# Designing a nanobody against ferric uptake regulation protein

The target is the ferric uptake regulation protein from Alphaproteobacteria.

Target sequence: MAEVRSPASPLLVLCRKKKLRLTGQRRVVAYVISNAEDHPDVEEIYRRALKVDPYISIATVYRTVRLFEENGILYKRDFGSGRARYERTDEDQHYHLIDADSGQVLECEDKHIEDRLRQVAADMGYDLVTLRLSLCGRRKN

Starting nanobody: QLQLVESGGGLVQAGGSMRLSCAASRNIPLAEMGWHRQAPGKQRELVAKIFRSVTVYADSVKGRFTISRDNTKNTVYLQMNSLKVEDTAVYYCAAIGEEDLPDYWGQGTQVTVSS

In silico complex, binder last:
Amino acid sequence: MAEVRSPASPLLVLCRKKKLRLTGQRRVVAYVISNAEDHPDVEEIYRRALKVDPYISIATVYRTVRLFEENGILYKRDFGSGRARYERTDEDQHYHLIDADSGQVLECEDKHIEDRLRQVAADMGYDLVTLRLSLCGRRKN
Amino acid sequence: QLQLVESGGGLVQAGGSMRLSCAASRNIPLAEMGWHRQAPGKQRELVAKIFRSVTVYADSVKGRFTISRDNTKNTVYLQMNSLKVEDTAVYYCAAIGEEDLPDYWGQGTQVTVSS
């Protein structure tokens, strides 16, 4: 059986699984968010969306971001500047194990580690904004 | 309720310059603001819009018009240079905000460009 082309981004796959209807200009905004390699604020999302469809209004951008927040697809980061940034929920779930001897980087997957650390922050009275985790280890003999 | 008041319109010769102002009755820093125009017998068209540092211009005015915004005065400006007879229209200020805010329009100001 022939191998089919790579699927859409994880964000768009998640939208389909949650049965979110992405039509018209809302789909353009979703595409911009799914391709982001950074944590854009609303202004930057709008700027990128205008390159695809110059008739998009800021209201469409707000509506799409709010839809994604409400469905757990995005979460808000606030660094106190009054300009919230948005991060995809699957963006920081991959962790790295660095082999101390070779320097090889291996991907780790633990779907519950972020939830545990988020709860630790919540118990201390904080909303977890970001998580960066790297492990360094040696092979067992 | 938000009110938008345009000023600065009038009569100007072709090749001249004019500056339009639109004062908002309250601070709306999250709103997209802009200018539309309607010439006699034509439909209203976008001229320019601004959201924070992002600006968009109609092709017919690029290089001649500049939109800017002063949030300390709740005012948006349209600097119009190298005016043409084709720029003759009623110019309307608009504000478009977050999902829960309705669109707001000013009453319009006449700009007439004579040859």
């Amino acid at each position: 059986m022939a191998e089919v082309r790579s699927p859409a981004s994880p964000l768009l796959v998640l939208c389909r699984k949650k049965k979110l209807r992405l039509t018209g200009q809302r789909r353009v905004v979703a595409y911009v968010i799914s391709n982001a390699e950074d944590h854009p604020d609303v202004e930057e999302i709008y700027r990128r969306a205008l390159k695809v469809d110059p008739y998009i209004s800021i209201a469409t951008v707000y509506r799409t971001v709010r839809l994604f927040e409400e469905n757990g697809i995005l979460y808000k980061r606030d660094f106190g500047s009054g300009r919230a940034r948005y991060e995809r929920t699957d963006e920081d779930q991959h962790y790295h194990l660095i082999d101390a001897d070779s320097g090889q980087v291996l991907e780790c997957e633990d779907k519950h580690i972020e939830d545990r650390l988020r709860q630790v922050a919540a118990d201390m009275g904080y909303d977890l904004v970001t998580l960066r985790l790297s492990l360094c280890g040696r092979r067992k003999n | 309720q938000l009110q938008l008041v345009e000023s600065g319109g009038g009569l100007v010769q072709a090749g001249g310059s004019m500056r339009l102002s639109c004062a908002a009755s309250r601070n709306i820093p999250l709103a997209e603001m802009g200018w539309h125009r309607q010439a006699p017998g034509k439909q209203r068209e976008l001229v320019a819009k601004i959201f924070r540092s992002v600006t968009v211009y109609a092709d017919s005015v690029k290089g001649r018009f500049t939109i800017s915004r002063d949030n300390t005065k709740n005012t948006v400006y349209l600097q119009m240079n190298s005016l043409k007879v084709e720029d003759t229209a009623v110019y309307y200020c608009a504000a478009i905000g977050e999902e829960d805010l309705p669109d707001y329009w000013g009453q319009g100001t006449q700009v007439t460009v004579s040859s």

The target site comprises helical residues V42, E43, Y46, R47, L50, I58, A59, Y62 and R63, plus the loop from P54 to S57. Numbering is sequential along each chain, without an antibody scheme. All structures and outcomes here are computed predictions, and measured binding could differ.

Each mutant is made from the template, meaning the best design so far. Replacements are always in the binder.

## Mutant 1

Statement: E32S/V56H is predicted to impair recognition of the target. True?

Result: True, predicted recognition suffers. In CDR1, E32 hydrogen-bonds to target Y46 and the backbone of target I58, while V56 in CDR2 rests against target L50. The mutant cannot be placed reliably. Serine may be too short to keep those bonds, though histidine could also contribute.

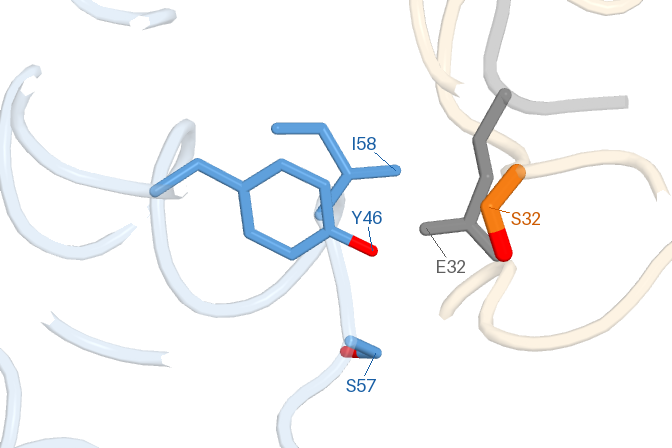
E32S beside target Y46, S57 and I58, with the old side chain gray, the new one orange and target residues blue. Each close-up shows one of several predicted models, with close polar atoms joined by dashes; a bond that most other predictions lack is treated as absent in the text.

## Mutant 2

Would ordering E32S/G97I be expected to give me a better binder?

Result: No, a worse one is predicted. E32 is removed again, and a branched side chain replaces G97 in CDR3, which skims target I58, A59 and Y62. No dependable pose emerges. Lost hydrogen bonds and crowding are both plausible causes.

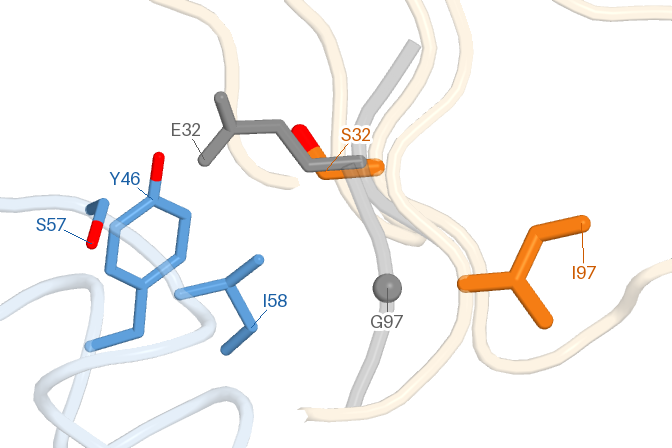
E32S/G97I with target Y46, S57 and I58.

## Mutant 3

Pick the word for the predicted binding of G97S: stronger or weaker?

Result: Neither; about equal. Serine only grazes target A59, whereas glycine also brushes target I58 and Y62. A small side chain seems tolerable but adds nothing, so the template keeps glycine.

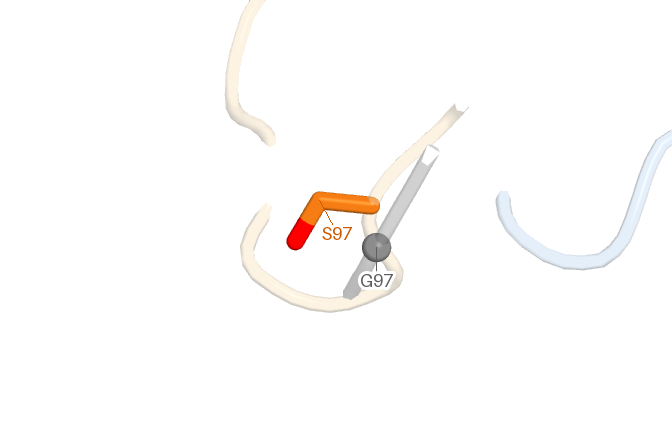
G97S, with no target residue near enough to draw.

## Mutant 4

Is modelled complex formation favoured or disfavoured by G97F?

Result: Disfavoured. Glycine's light contacts give way to an uncertain pose. Since serine is tolerated, the likely difficulty is fitting a bulky ring into this part of CDR3.

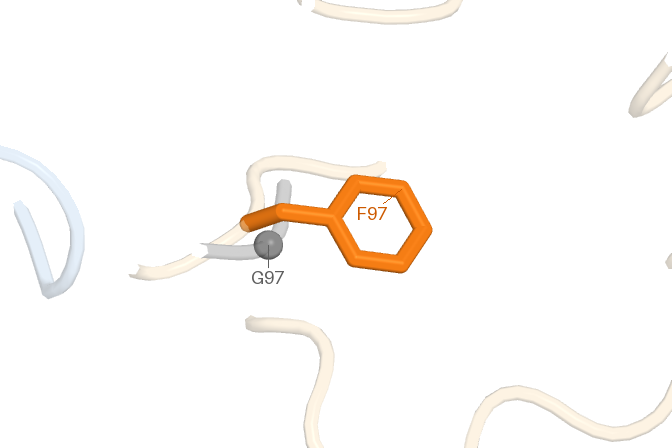
G97F, with no target residue within drawing range.

## Mutant 5

Does V56Y do anything to predicted binding at all?

Result: Yes, it strengthens it greatly. Valine lies against target L50, whereas tyrosine reaches target P54, and aromatic rings often stack well on proline. Binder E32 and I96 also gain contact with target S57, and framework L46 gains a backbone hydrogen bond to target Y55. The ring may help seat the nanobody along this loop. V56Y enters the template.

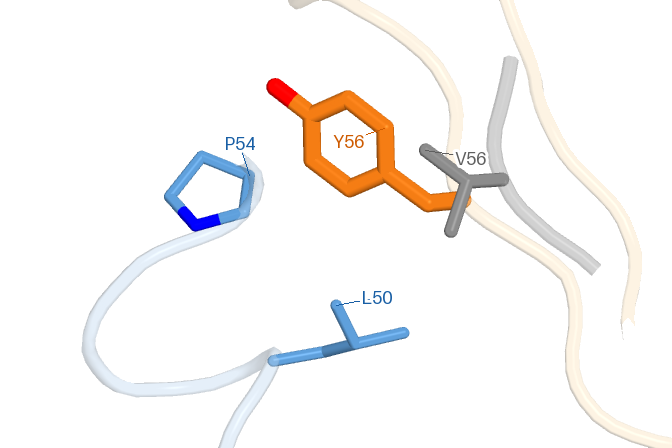
V56Y with target L50 and P54.

## Mutant 6

Statement: Y56A is expected to impair recognition. True?

Result: True, modelled recognition is impaired. Alanine gives up target P54 and scarcely reaches target L50, and the bond from binder L46 to target Y55 disappears. This supports the idea that the larger side chain secures the loop. Y56 stays.

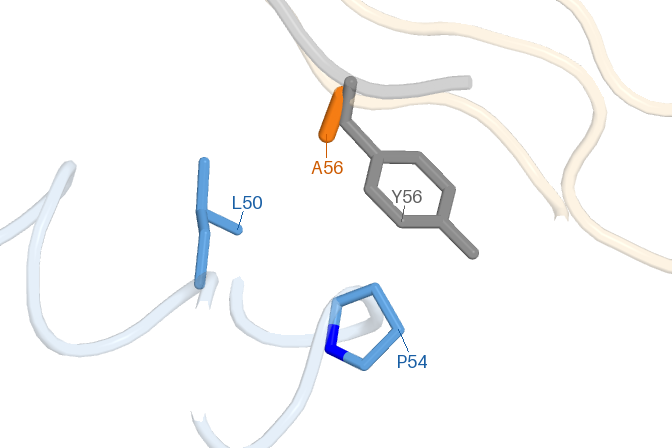
Y56A with target L50 and P54.

## Mutant 7

Should I expect a better binder if I order K49M/G97M?

Result: No, a far worse one is predicted. In CDR2, K49 lies along target L50 and hydrogen-bonds to the target backbone at P54 and I56. Methionine cannot donate those bonds, and it also adds bulk where G97 skims target I58 and A59. Either replacement could explain why the mutant finds no convincing pose.

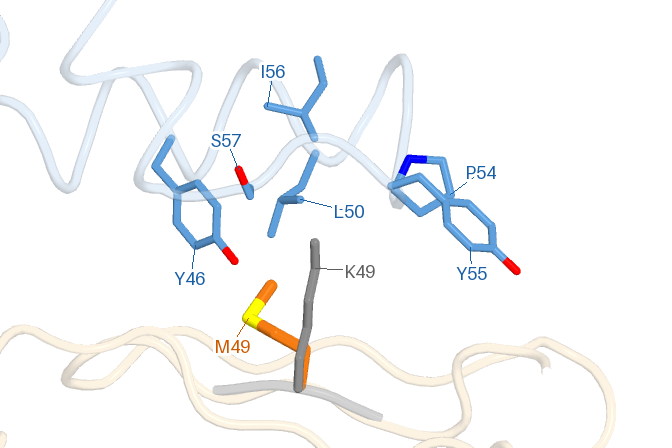
K49M laid onto the template's pose, with target Y46, L50, P54, Y55, I56 and S57.

## Mutant 8

Which word fits the computed binding of D103L: stronger or weaker?

Result: Stronger. Neither aspartate nor leucine at this CDR3 position touches the target consistently, so contacts do not explain the gain. An effect on loop shape is possible. D103L joins V56Y in the template.

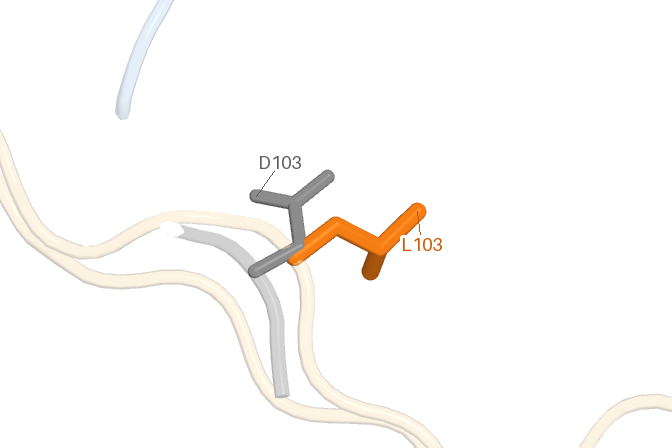
D103L, with no target residue close enough to show.

## Mutant 9

Is complex formation predicted to be favoured or disfavoured by R52T/Y56F?

Result: Strongly disfavoured. In the template, R52 in CDR2 leans on target E43 and Y56 meets target P54, but the mutant has no reliable placement. Threonine sacrifices reach and positive charge, while phenylalanine keeps the ring without its hydroxyl. Their effects cannot be separated here.

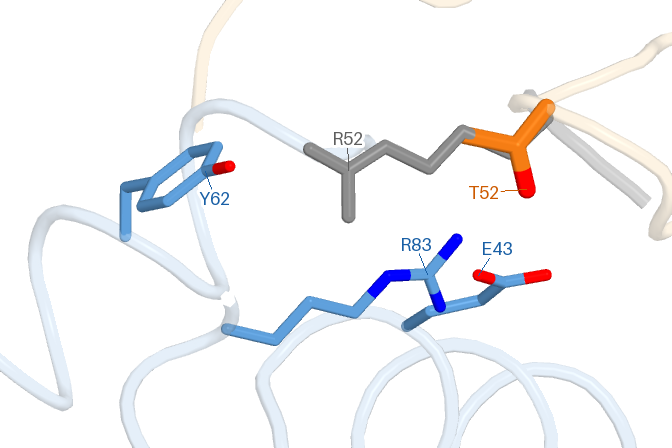
R52T laid onto the template's pose, with target E43, Y62 and R83.

## Mutant 10

Does E98V make any difference to modelled binding?

Result: Not really, it's neutral. Valine keeps this CDR3 position's contact with target Y62 and adds target I58. However, binder K49 loses its packing with target L50, as does binder F51 with target E43. The gains and losses may cancel, and the template retains E98.

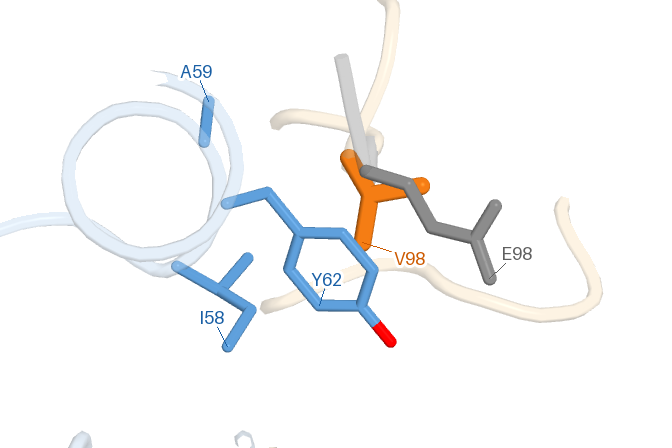
E98V with target I58, A59 and Y62.

## Mutant 11

Statement: Y56D/P102K would impair predicted recognition. True?

Result: True, it is expected to decline. The nanobody adopts a different pose, in which D56 has no stable partner and K102 in CDR3, unlike the proline before it, engages the target, at R16. Losing the ring against target P54 is a plausible cause, consistent with Y56A, although this pair does not isolate it.

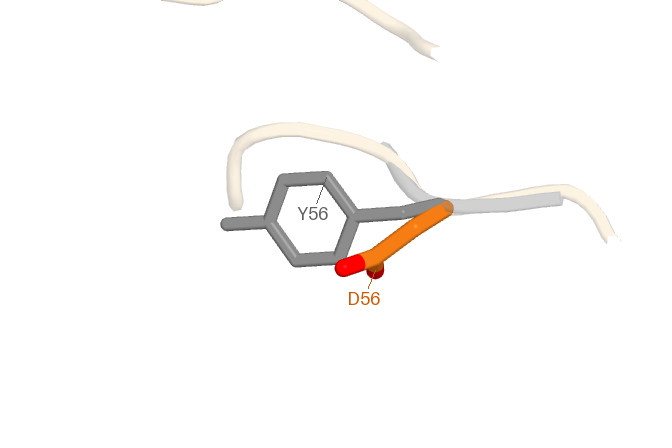
Y56D, with the old binder laid onto the new pose and no target residue near enough to draw.

## Mutant 12

Would ordering I96L give me a better predicted binder than the template?

Result: No, a far worse one. Both isomers contact target S57 and A59 from CDR3, though binder K49 loses its packing against target L50. That difference hardly explains so large a drop. Isoleucine's branching near the backbone may help hold CDR3 in shape.

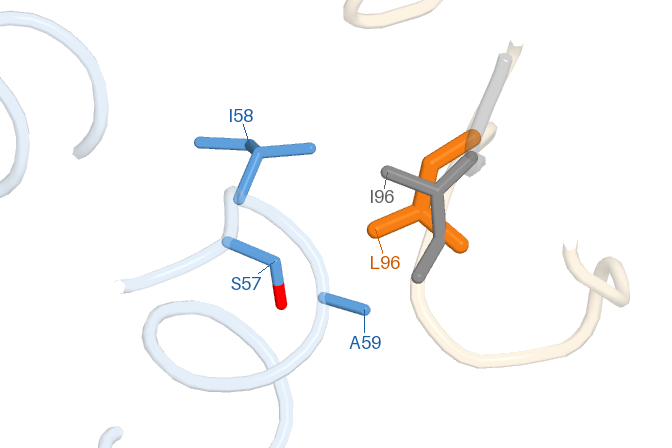
I96L with target S57, I58 and A59.

## Mutant 13

Choose a word for the expected binding of R52H: stronger or weaker?

Result: Weaker. Arginine sits against target E43, which histidine only brushes. Binder K49 and I96 also lose contact with target L50 and S57, respectively. A long, positive side chain seems to suit the acidic E43, despite the like charge of target R83 nearby.

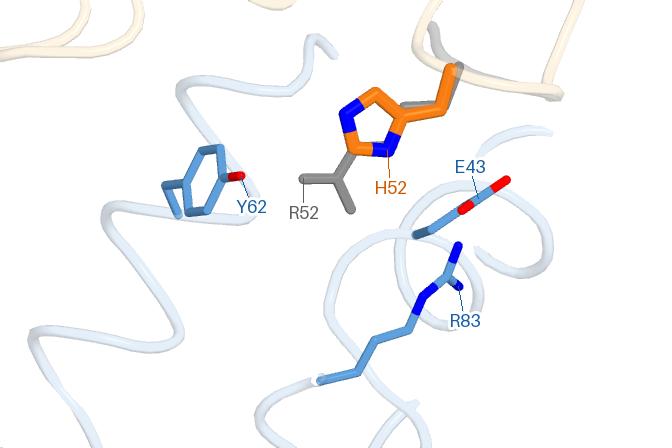
R52H with target E43, Y62 and R83.

## Mutant 14

In the prediction, does V54D favour or disfavour complex formation?

Result: It heavily disfavours it. V54 in CDR2 nestles among target E43, Y46 and R47, and with aspartate no trustworthy pose remains. Burying a carboxylate beside target E43 probably costs more than any attraction to target R47 repays.

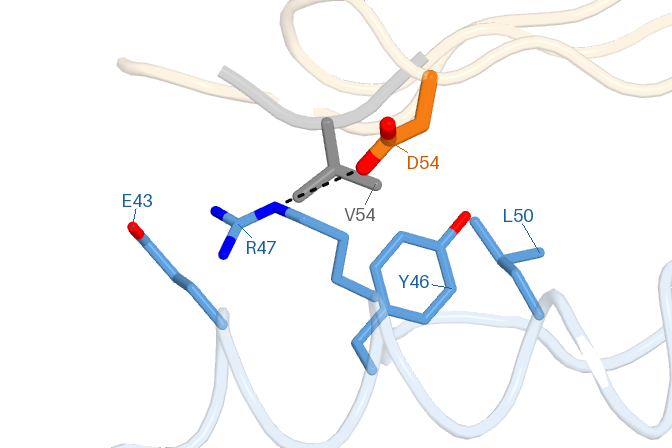
V54D with target E43, Y46, R47 and L50.

## Mutant 15

Does L30D/P102K do anything to computed binding?

Result: Yes, it strengthens it. Neither original residue has a steady target contact. Afterwards, D30 in CDR1 just grazes target Y62, and K102 still has no partner.

The main changes lie elsewhere in CDR3. Binder I96 gains target I58, and binder L101 settles against target A59 and Y62. Meanwhile, binder E98 leaves target Y62, and binder E99 loses its salt bridge to target R66. The new nonpolar packing may outweigh those losses, but neither replacement can be credited alone. Both enter the template.

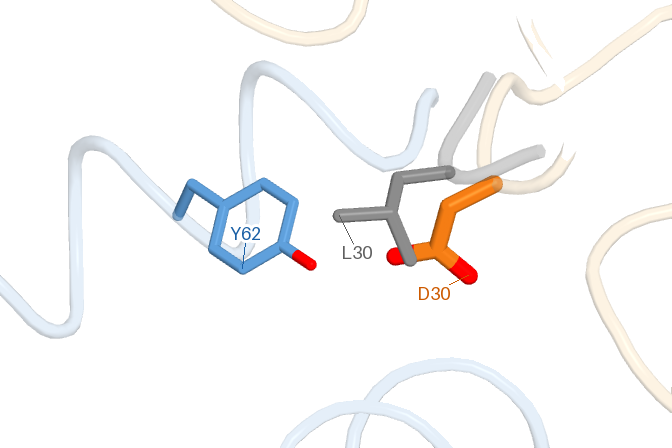
L30D with target Y62.

## Mutant 16

Statement: D30Y/K49M is predicted to impair recognition. True?

Result: True, and severely. The nanobody shifts to another surface. Where D30 grazes target Y62, Y30 meets target G24, Q25, R27 and V28 and hydrogen-bonds to target D53. M49 merely brushes target Y31, without lysine's bonds to the backbone of target P54 and I56. Both mutants containing K49M fare very poorly, suggesting that those bonds matter, though neither tests it alone.

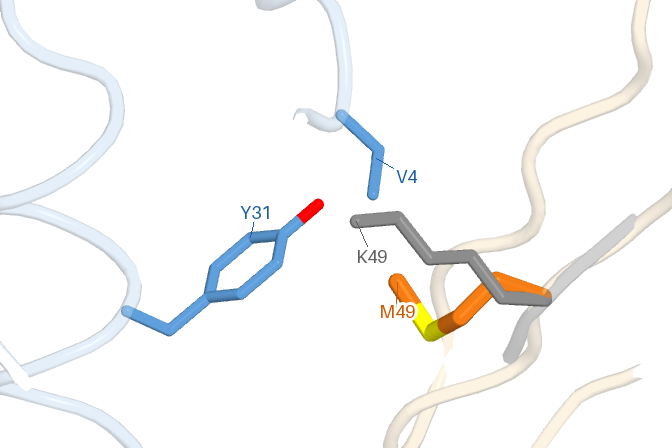
K49M, with the old binder laid onto the new pose, beside target V4 and Y31.

## What the target wants

The best design overall is mutant 15, carrying L30D/V56Y/P102K/D103L. It is predicted to bind far better than the starting nanobody, and its interface is modelled with confidence.

Final sequence: QLQLVESGGGLVQAGGSMRLSCAASRNIPDAEMGWHRQAPGKQRELVAKIFRSVTYYADSVKGRFTISRDNTKNTVYLQMNSLKVEDTAVYYCAAIGEEDLKLYWGQGTQVTVSS

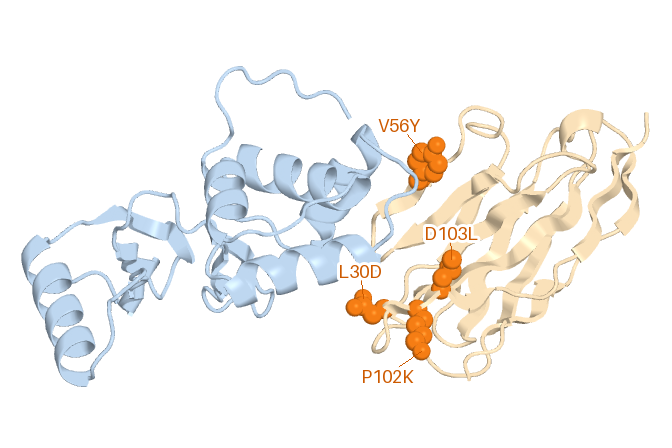
The final complex, with the target pale blue, the binder pale orange and side chains that differ from the start as orange spheres.

Against the target helix bearing E43, Y46 and R47, the predictions favour a CDR2 with a long, positive R52 and a nonpolar V54. Binder F51 adds packing and S53 adds hydrogen bonds, though neither is varied here. Along the target stretch from P54 to I58, they favour an aromatic Y56 and hydrogen bonds from binder E32, K49 and the L46 backbone.

In CDR3, the preferred arrangement puts isoleucine at 96 against target S57, I58 and A59, and nonpolar L101 against target A59, Y62 and R63. D103L and the L30D/P102K pair also help, apparently indirectly.

The predictions argue against bulk at binder position 97, negative charge at 54, a small side chain at 56, histidine at 52 and leucine at 96. Removing E32 or K49 also looks unfavourable, although that evidence comes only from paired replacements.